Scientist: The target is bis(5'-nucleosyl)-tetraphosphatase [asymmetrical]: MDKSCGVVLFNSGKVLLLRHSSISSRGGGHWDFPKGHIDDGETEIQTALRELVEETGIEQVKVVDGFRDTIIYTFSGGQEQIGKEVVFFLATTKESKVTLSHEHIDYSWLDFDSAFSRLTYDNARQVLRNAIEFYVNV

The starting antibody Fv is: VH: QVQLVQSGAEVKKPGASVKVSCKAFGYTFTNFDIHWVRQAPGQGLEWVGWIDPLYDVTNYAQKFQGRVTMTRDTSISTAYMELSRLRSDDTAVYYCARAVGFGNVLDIWGQGTMVTVSS VL: DIQMTQSPSSVSASVGDRVTIACRASESIGSYLNWYQQRPGKAPQLLIYAASFLKSGVPSRFSGSGSGTDFTLTINSLQPEDFATYYCQQGYSDSVTFGGGTKLEIK

What does the site look like?

Colleague: All structures and binding outcomes here are computed, not measured. Numbering runs sequentially along each chain; H: and L: mark the antibody's heavy and light chains, and target residues have no prefix.

H:Asp33 and H:Asp52 form salt bridges with Lys62 and Lys94. H:Phe102 rests on hydrophobic Phe10 and Ile132, while L:Tyr32 hydrogen-bonds to the backbone of Gly13 and Phe112.

Scientist: What does H:phenylalanine 102 to methionine do?

Colleague: Predicted affinity is about unchanged, so the start remains the incumbent, our best so far. In CDR-H3, methionine keeps Phe10 and Ile132 and also reaches Gly13, Lys14 and Phe112. A flexible hydrophobic chain apparently substitutes for the ring.

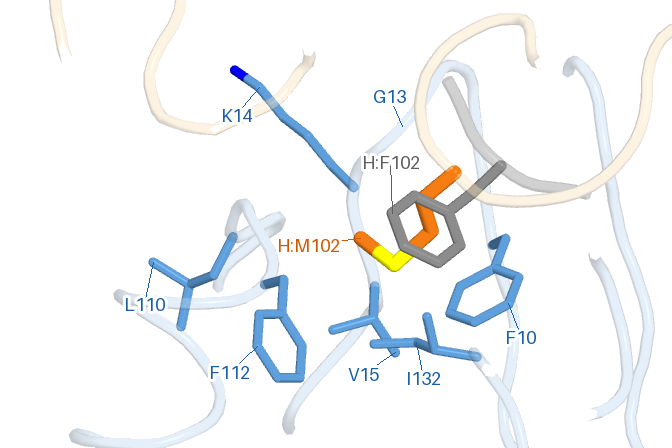
H:phenylalanine 102 to methionine near Phe10 and Ile132, with the old side chain gray, the new orange and target residues blue. Here and below, any dashes link polar atoms that lie close in one sampled model; the description keeps to bonds found in a majority of the models.

Scientist: And H:aspartate 33 to tryptophan?

Colleague: The candidate is predicted to bind far worse and is dropped. No reliable pose emerges, but a bulky, neutral ring in CDR-H1 cannot replace the salt bridges to Lys62 and Lys94.

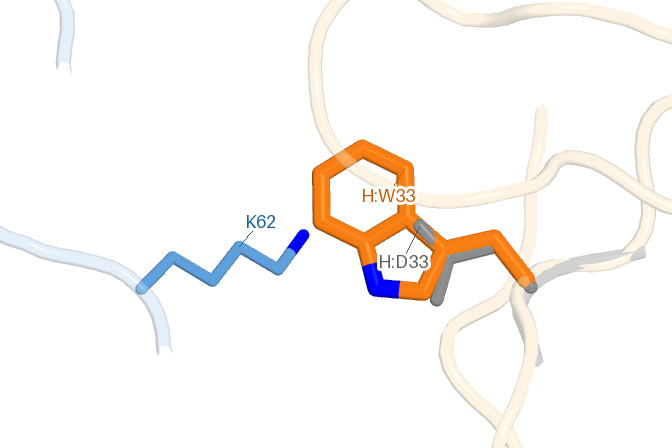
H:aspartate 33 to tryptophan with Lys62, the old binder overlaid on the new pose.

Scientist: What about H:glycine 101 to leucine?

Colleague: Predicted affinity falls sharply, so glycine stays. It only grazes Tyr135 and Val136, and the mutant's placement is uncertain. CDR-H3 may need glycine's small size or backbone freedom here.

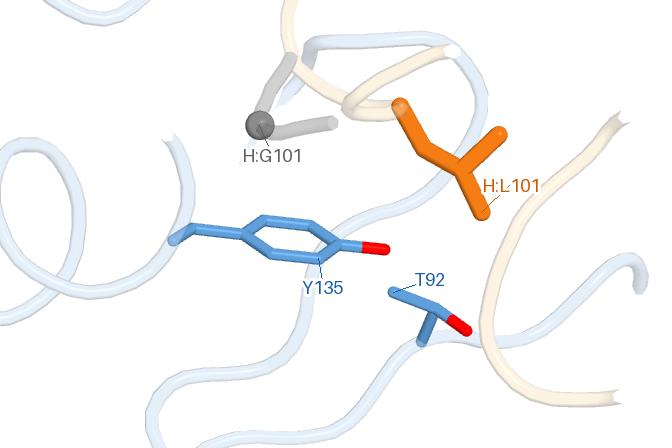
H:glycine 101 to leucine with Thr92 and Tyr135, the old binder overlaid on the new pose.

Scientist: How does H:asparagine 31 to aspartate fare?

Colleague: It comes out roughly level in the prediction and is not kept. This CDR-H1 residue brushes Lys62 and Asp65 either way, and aspartate also skims Val63. Attraction to the lysine may offset repulsion from Asp65.

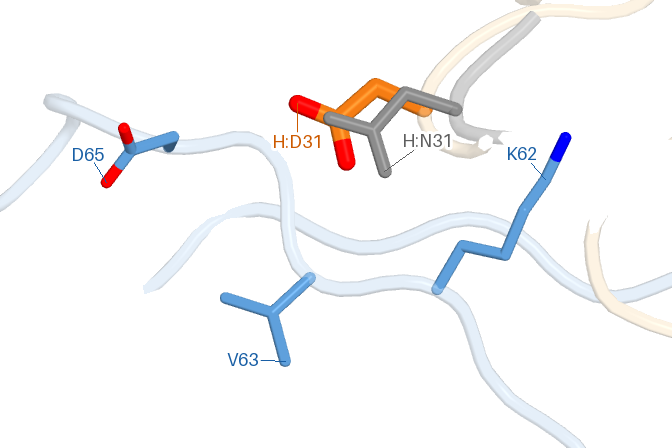
H:asparagine 31 to aspartate with Lys62, Val63 and Asp65.

Scientist: Suppose we combine H:threonine 30 to glycine, H:tyrosine 55 to phenylalanine and L:glycine 30 to serine?

Colleague: Predicted affinity rises, and all three enter the incumbent. H:Gly30 loses threonine's backbone hydrogen bond to Lys62. In CDR-H2, H:Phe55 gives up the hydrogen bond to Val61's backbone but lies against Lys62 as well as Gln60 and Val61. L:Ser30 meets Asp111, where glycine had no lasting contact. Added packing may outweigh the lost bonds, though no single mutation can take the credit.

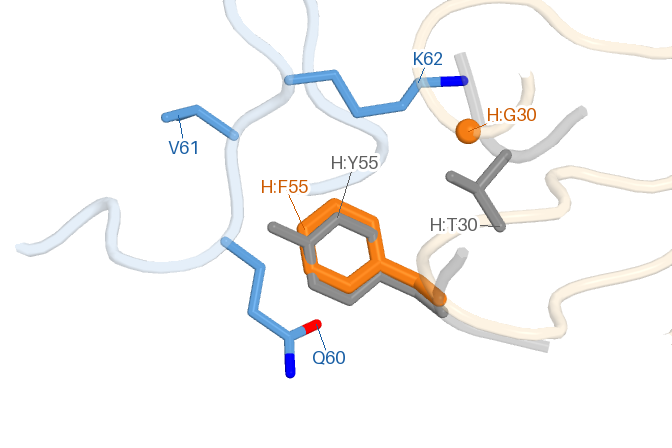
H:tyrosine 55 to phenylalanine and H:threonine 30 to glycine with Gln60, Val61 and Lys62.

Scientist: And H:leucine 54 to tyrosine?

Colleague: This candidate is predicted to bind better and becomes the incumbent. Both CDR-H2 side chains lean on Lys62, but a ring may cover the lysine's hydrocarbon stem better. Nearby, H:Phe55 gains Thr93 and Lys94, and H:Asn31 adds a backbone hydrogen bond to Lys62.

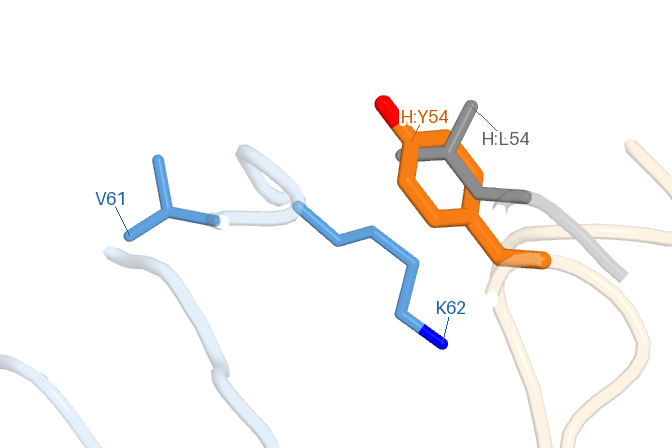
H:leucine 54 to tyrosine with Val61 and Lys62.

Scientist: What about H:phenylalanine 32 to tyrosine, H:tyrosine 54 to aspartate and H:glycine 101 to isoleucine together?

Colleague: They come out far behind in the prediction, and none is kept. H:Tyr32 holds Tyr135 but loses Val138, while H:Asp54 still touches Lys62. H:Ile101 trades a backbone hydrogen bond with Tyr135 for contact with Thr92, and H:Asp33 loses its salt bridge to Lys94. Bulk at H:101 is a plausible cause, given the leucine result, but the effects are not separated.

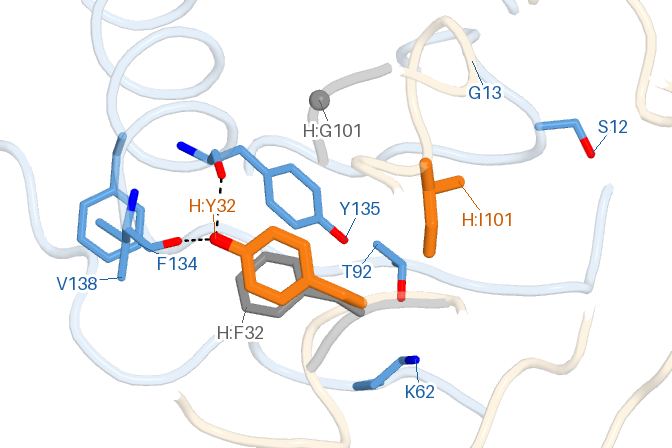
H:glycine 101 to isoleucine and H:phenylalanine 32 to tyrosine with Thr92, Tyr135 and Val138, the old binder overlaid on the new pose.

Scientist: And H:tryptophan 50 to aspartate with H:phenylalanine 55 to asparagine and H:phenylalanine 102 to isoleucine?

Colleague: Predicted affinity decreases greatly, so the incumbent stands. Neither H:Asp50 nor H:Asn55 keeps a stable contact, whereas both original rings lie against Lys94. H:Ile102 retains Phe10 and Gly13 but exchanges Phe112 and Ile132 for Tyr135. Removing three aromatic side chains probably costs too much packing.

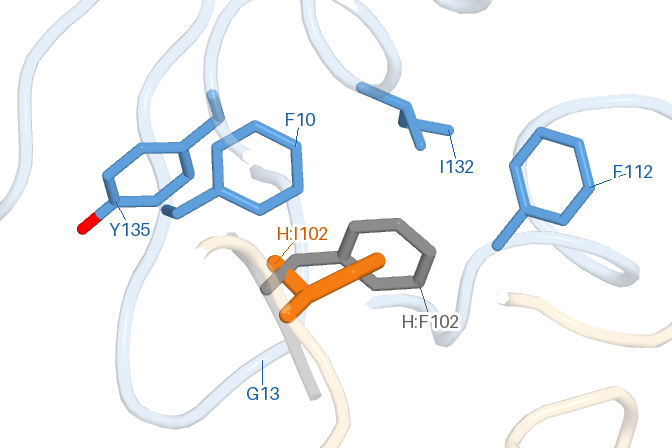
H:phenylalanine 102 to isoleucine with Phe10, Phe112, Ile132 and Tyr135.

Scientist: What does H:phenylalanine 55 to histidine do?

Colleague: It is predicted to bind far worse and is discarded. Phenylalanine spans Gln60, Val61, Lys62, Thr93 and Lys94; histidine reaches only Lys94. The smaller, more polar ring seems unable to bridge the two stretches of target chain.

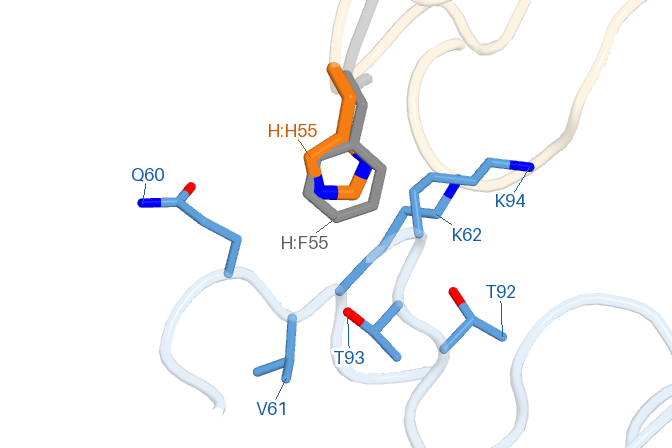
H:phenylalanine 55 to histidine with Gln60, Val61, Lys62, Thr93 and Lys94.

Scientist: How about L:serine 31 to proline?

Colleague: Predicted affinity falls steeply, and serine stays. It hydrogen-bonds to Asp113, which proline, with no donor, cannot do. L:Ser30 and L:Tyr92 also lose Asp111, suggesting that proline disturbs how CDR-L1 and its surroundings sit.

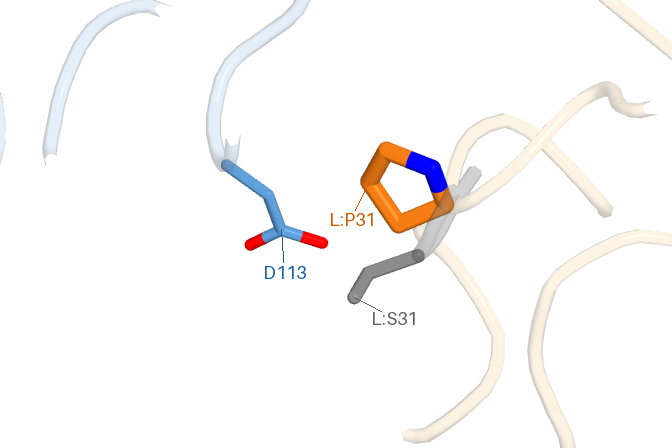
L:serine 31 to proline with Asp113.

Scientist: What does H:aspartate 33 to tryptophan do in this incumbent?

Colleague: It comes out behind in the prediction and is set aside. The salt bridge to Lys94 gives way to a glancing contact with Ser12. H:Trp50 and H:Asp52 lose Lys94 too, so the ring may disrupt the whole group around that lysine.

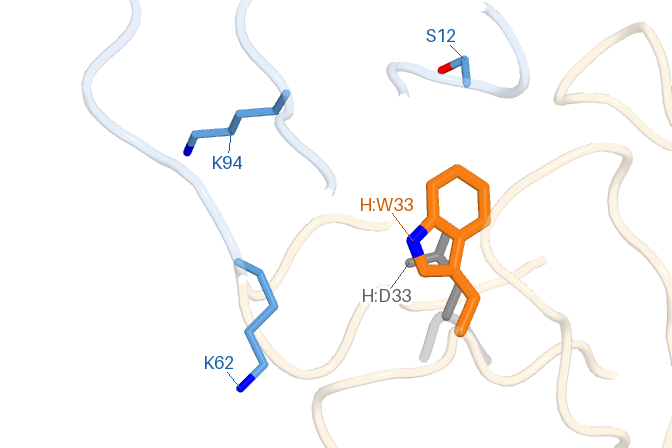
H:aspartate 33 to tryptophan with Ser12, Lys62 and Lys94.

Scientist: And L:tyrosine 32 to glutamate?

Colleague: The candidate is predicted to bind much worse, so tyrosine remains. It hydrogen-bonds to the backbone of Gly13 and Phe112 and rests against Asp111. Glutamate forfeits those bonds and puts a negative charge beside Asp111, which probably repels it.

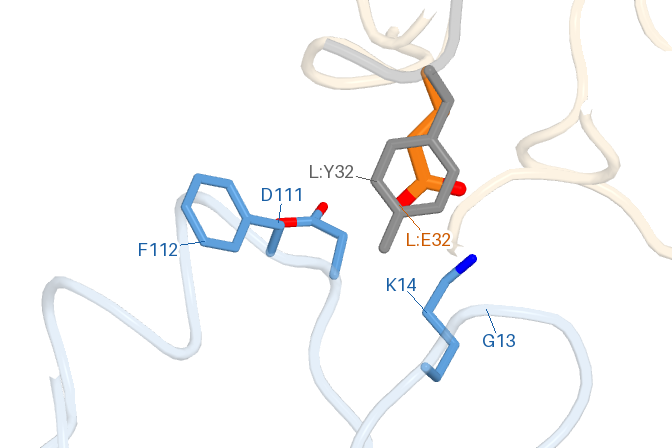
L:tyrosine 32 to glutamate with Gly13, Asp111 and Phe112.

Scientist: What about H:aspartate 107 to asparagine?

Colleague: Predicted affinity increases, giving a new incumbent. In CDR-H3, aspartate only skims Val138, whereas asparagine hydrogen-bonds to Val136's backbone, likely because its amide can donate to a carbonyl. Other contacts shift too: H:Thr28 bonds to Asp65, H:Asp33 switches from Lys94 to Lys62, and H:Trp50 leaves Lys94.

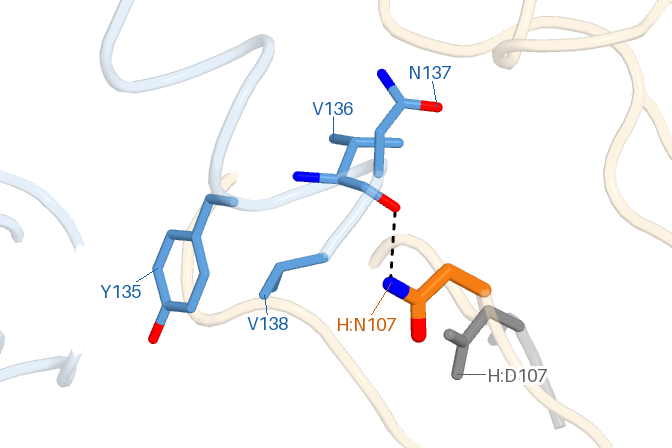
H:aspartate 107 to asparagine with Val136 and Val138.

Scientist: And H:valine 100 to proline?

Colleague: It comes out ahead in the prediction and is carried forward. Both residues touch Tyr135 and Val136, so direct contacts do not explain the gain; proline may steady CDR-H3. Elsewhere, hydrogen bonds form from H:Asn31 to Asp65 and from L:Tyr49 to Asn137, while H:Asp33 loses its bridge to Lys62.

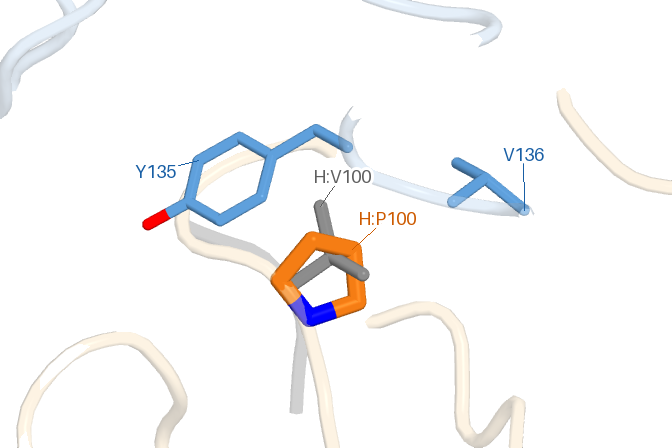
H:valine 100 to proline with Tyr135 and Val136.

Scientist: How does H:tyrosine 54 to leucine fare?

Colleague: Predicted affinity falls, so tyrosine is retained. Leucine still meets Lys62, but H:Phe55 loses Gln60 and Thr93, and H:Asn31 loses Val64. This again suggests that tyrosine helps seat its neighbours.

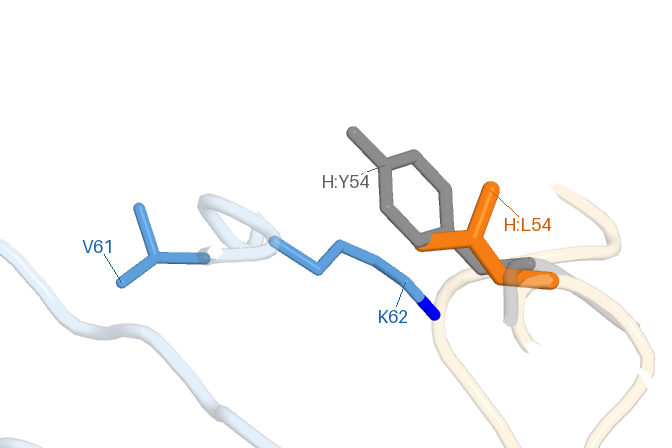
H:tyrosine 54 to leucine with Val61 and Lys62.

Scientist: And H:phenylalanine 102 to tyrosine?

Colleague: Predicted affinity holds about steady, and the incumbent stays. Tyrosine keeps Phe10 and Ile132 but loses Phe112. As with methionine, covering that hydrophobic pair seems sufficient.

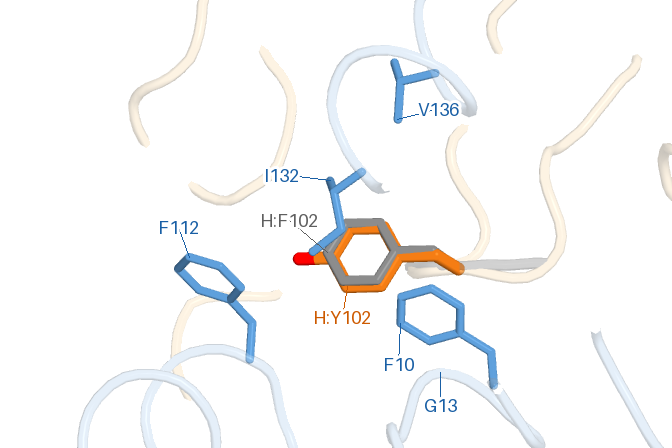
H:phenylalanine 102 to tyrosine with Phe10, Phe112 and Ile132.

Scientist: Which candidate is best overall?

Colleague: The one carrying H:Gly30, H:Tyr54, H:Phe55, H:Pro100, H:Asn107 and L:Ser30, which is predicted to bind far better than the start: VH: QVQLVQSGAEVKKPGASVKVSCKAFGYTFGNFDIHWVRQAPGQGLEWVGWIDPYFDVTNYAQKFQGRVTMTRDTSISTAYMELSRLRSDDTAVYYCARAPGFGNVLNIWGQGTMVTVSS VL: DIQMTQSPSSVSASVGDRVTIACRASESISSYLNWYQQRPGKAPQLLIYAASFLKSGVPSRFSGSGSGTDFTLTINSLQPEDFATYYCQQGYSDSVTFGGGTKLEIK

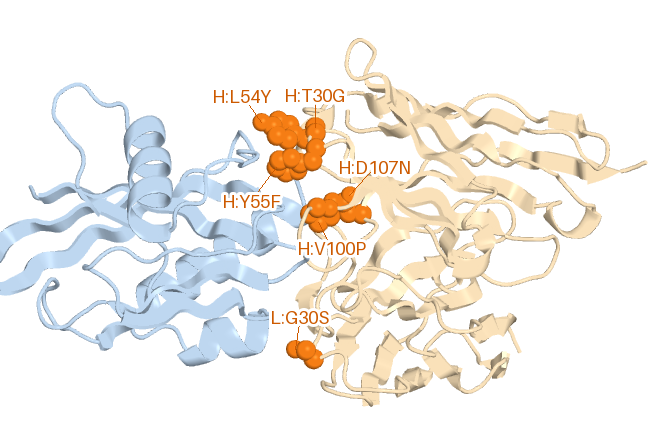
The whole final complex, target pale blue and binder pale orange, with side chains that differ from the start as orange spheres.

Scientist: So what does this target want from a binder?

Colleague: Around Lys62 and Lys94, the predictions favor tyrosine at H:54 and phenylalanine at H:55, with H:Asp52 pairing with both charges. They prefer aspartate to tryptophan at H:33, although its salt bridges do not persist. Along Tyr135 and Val136, they favor proline at H:100, glycine at H:101 and a neutral hydrogen-bond donor at H:107. Phe10 and Ile132 accept phenylalanine, methionine or tyrosine at H:102. Near acidic Asp111 and Asp113, they favor the hydroxyl-bearing L:Ser31 and L:Tyr32.

The predictions argue against bulk at H:33 or H:101, a smaller polar side chain at H:55, proline at L:31 and negative charge at L:32.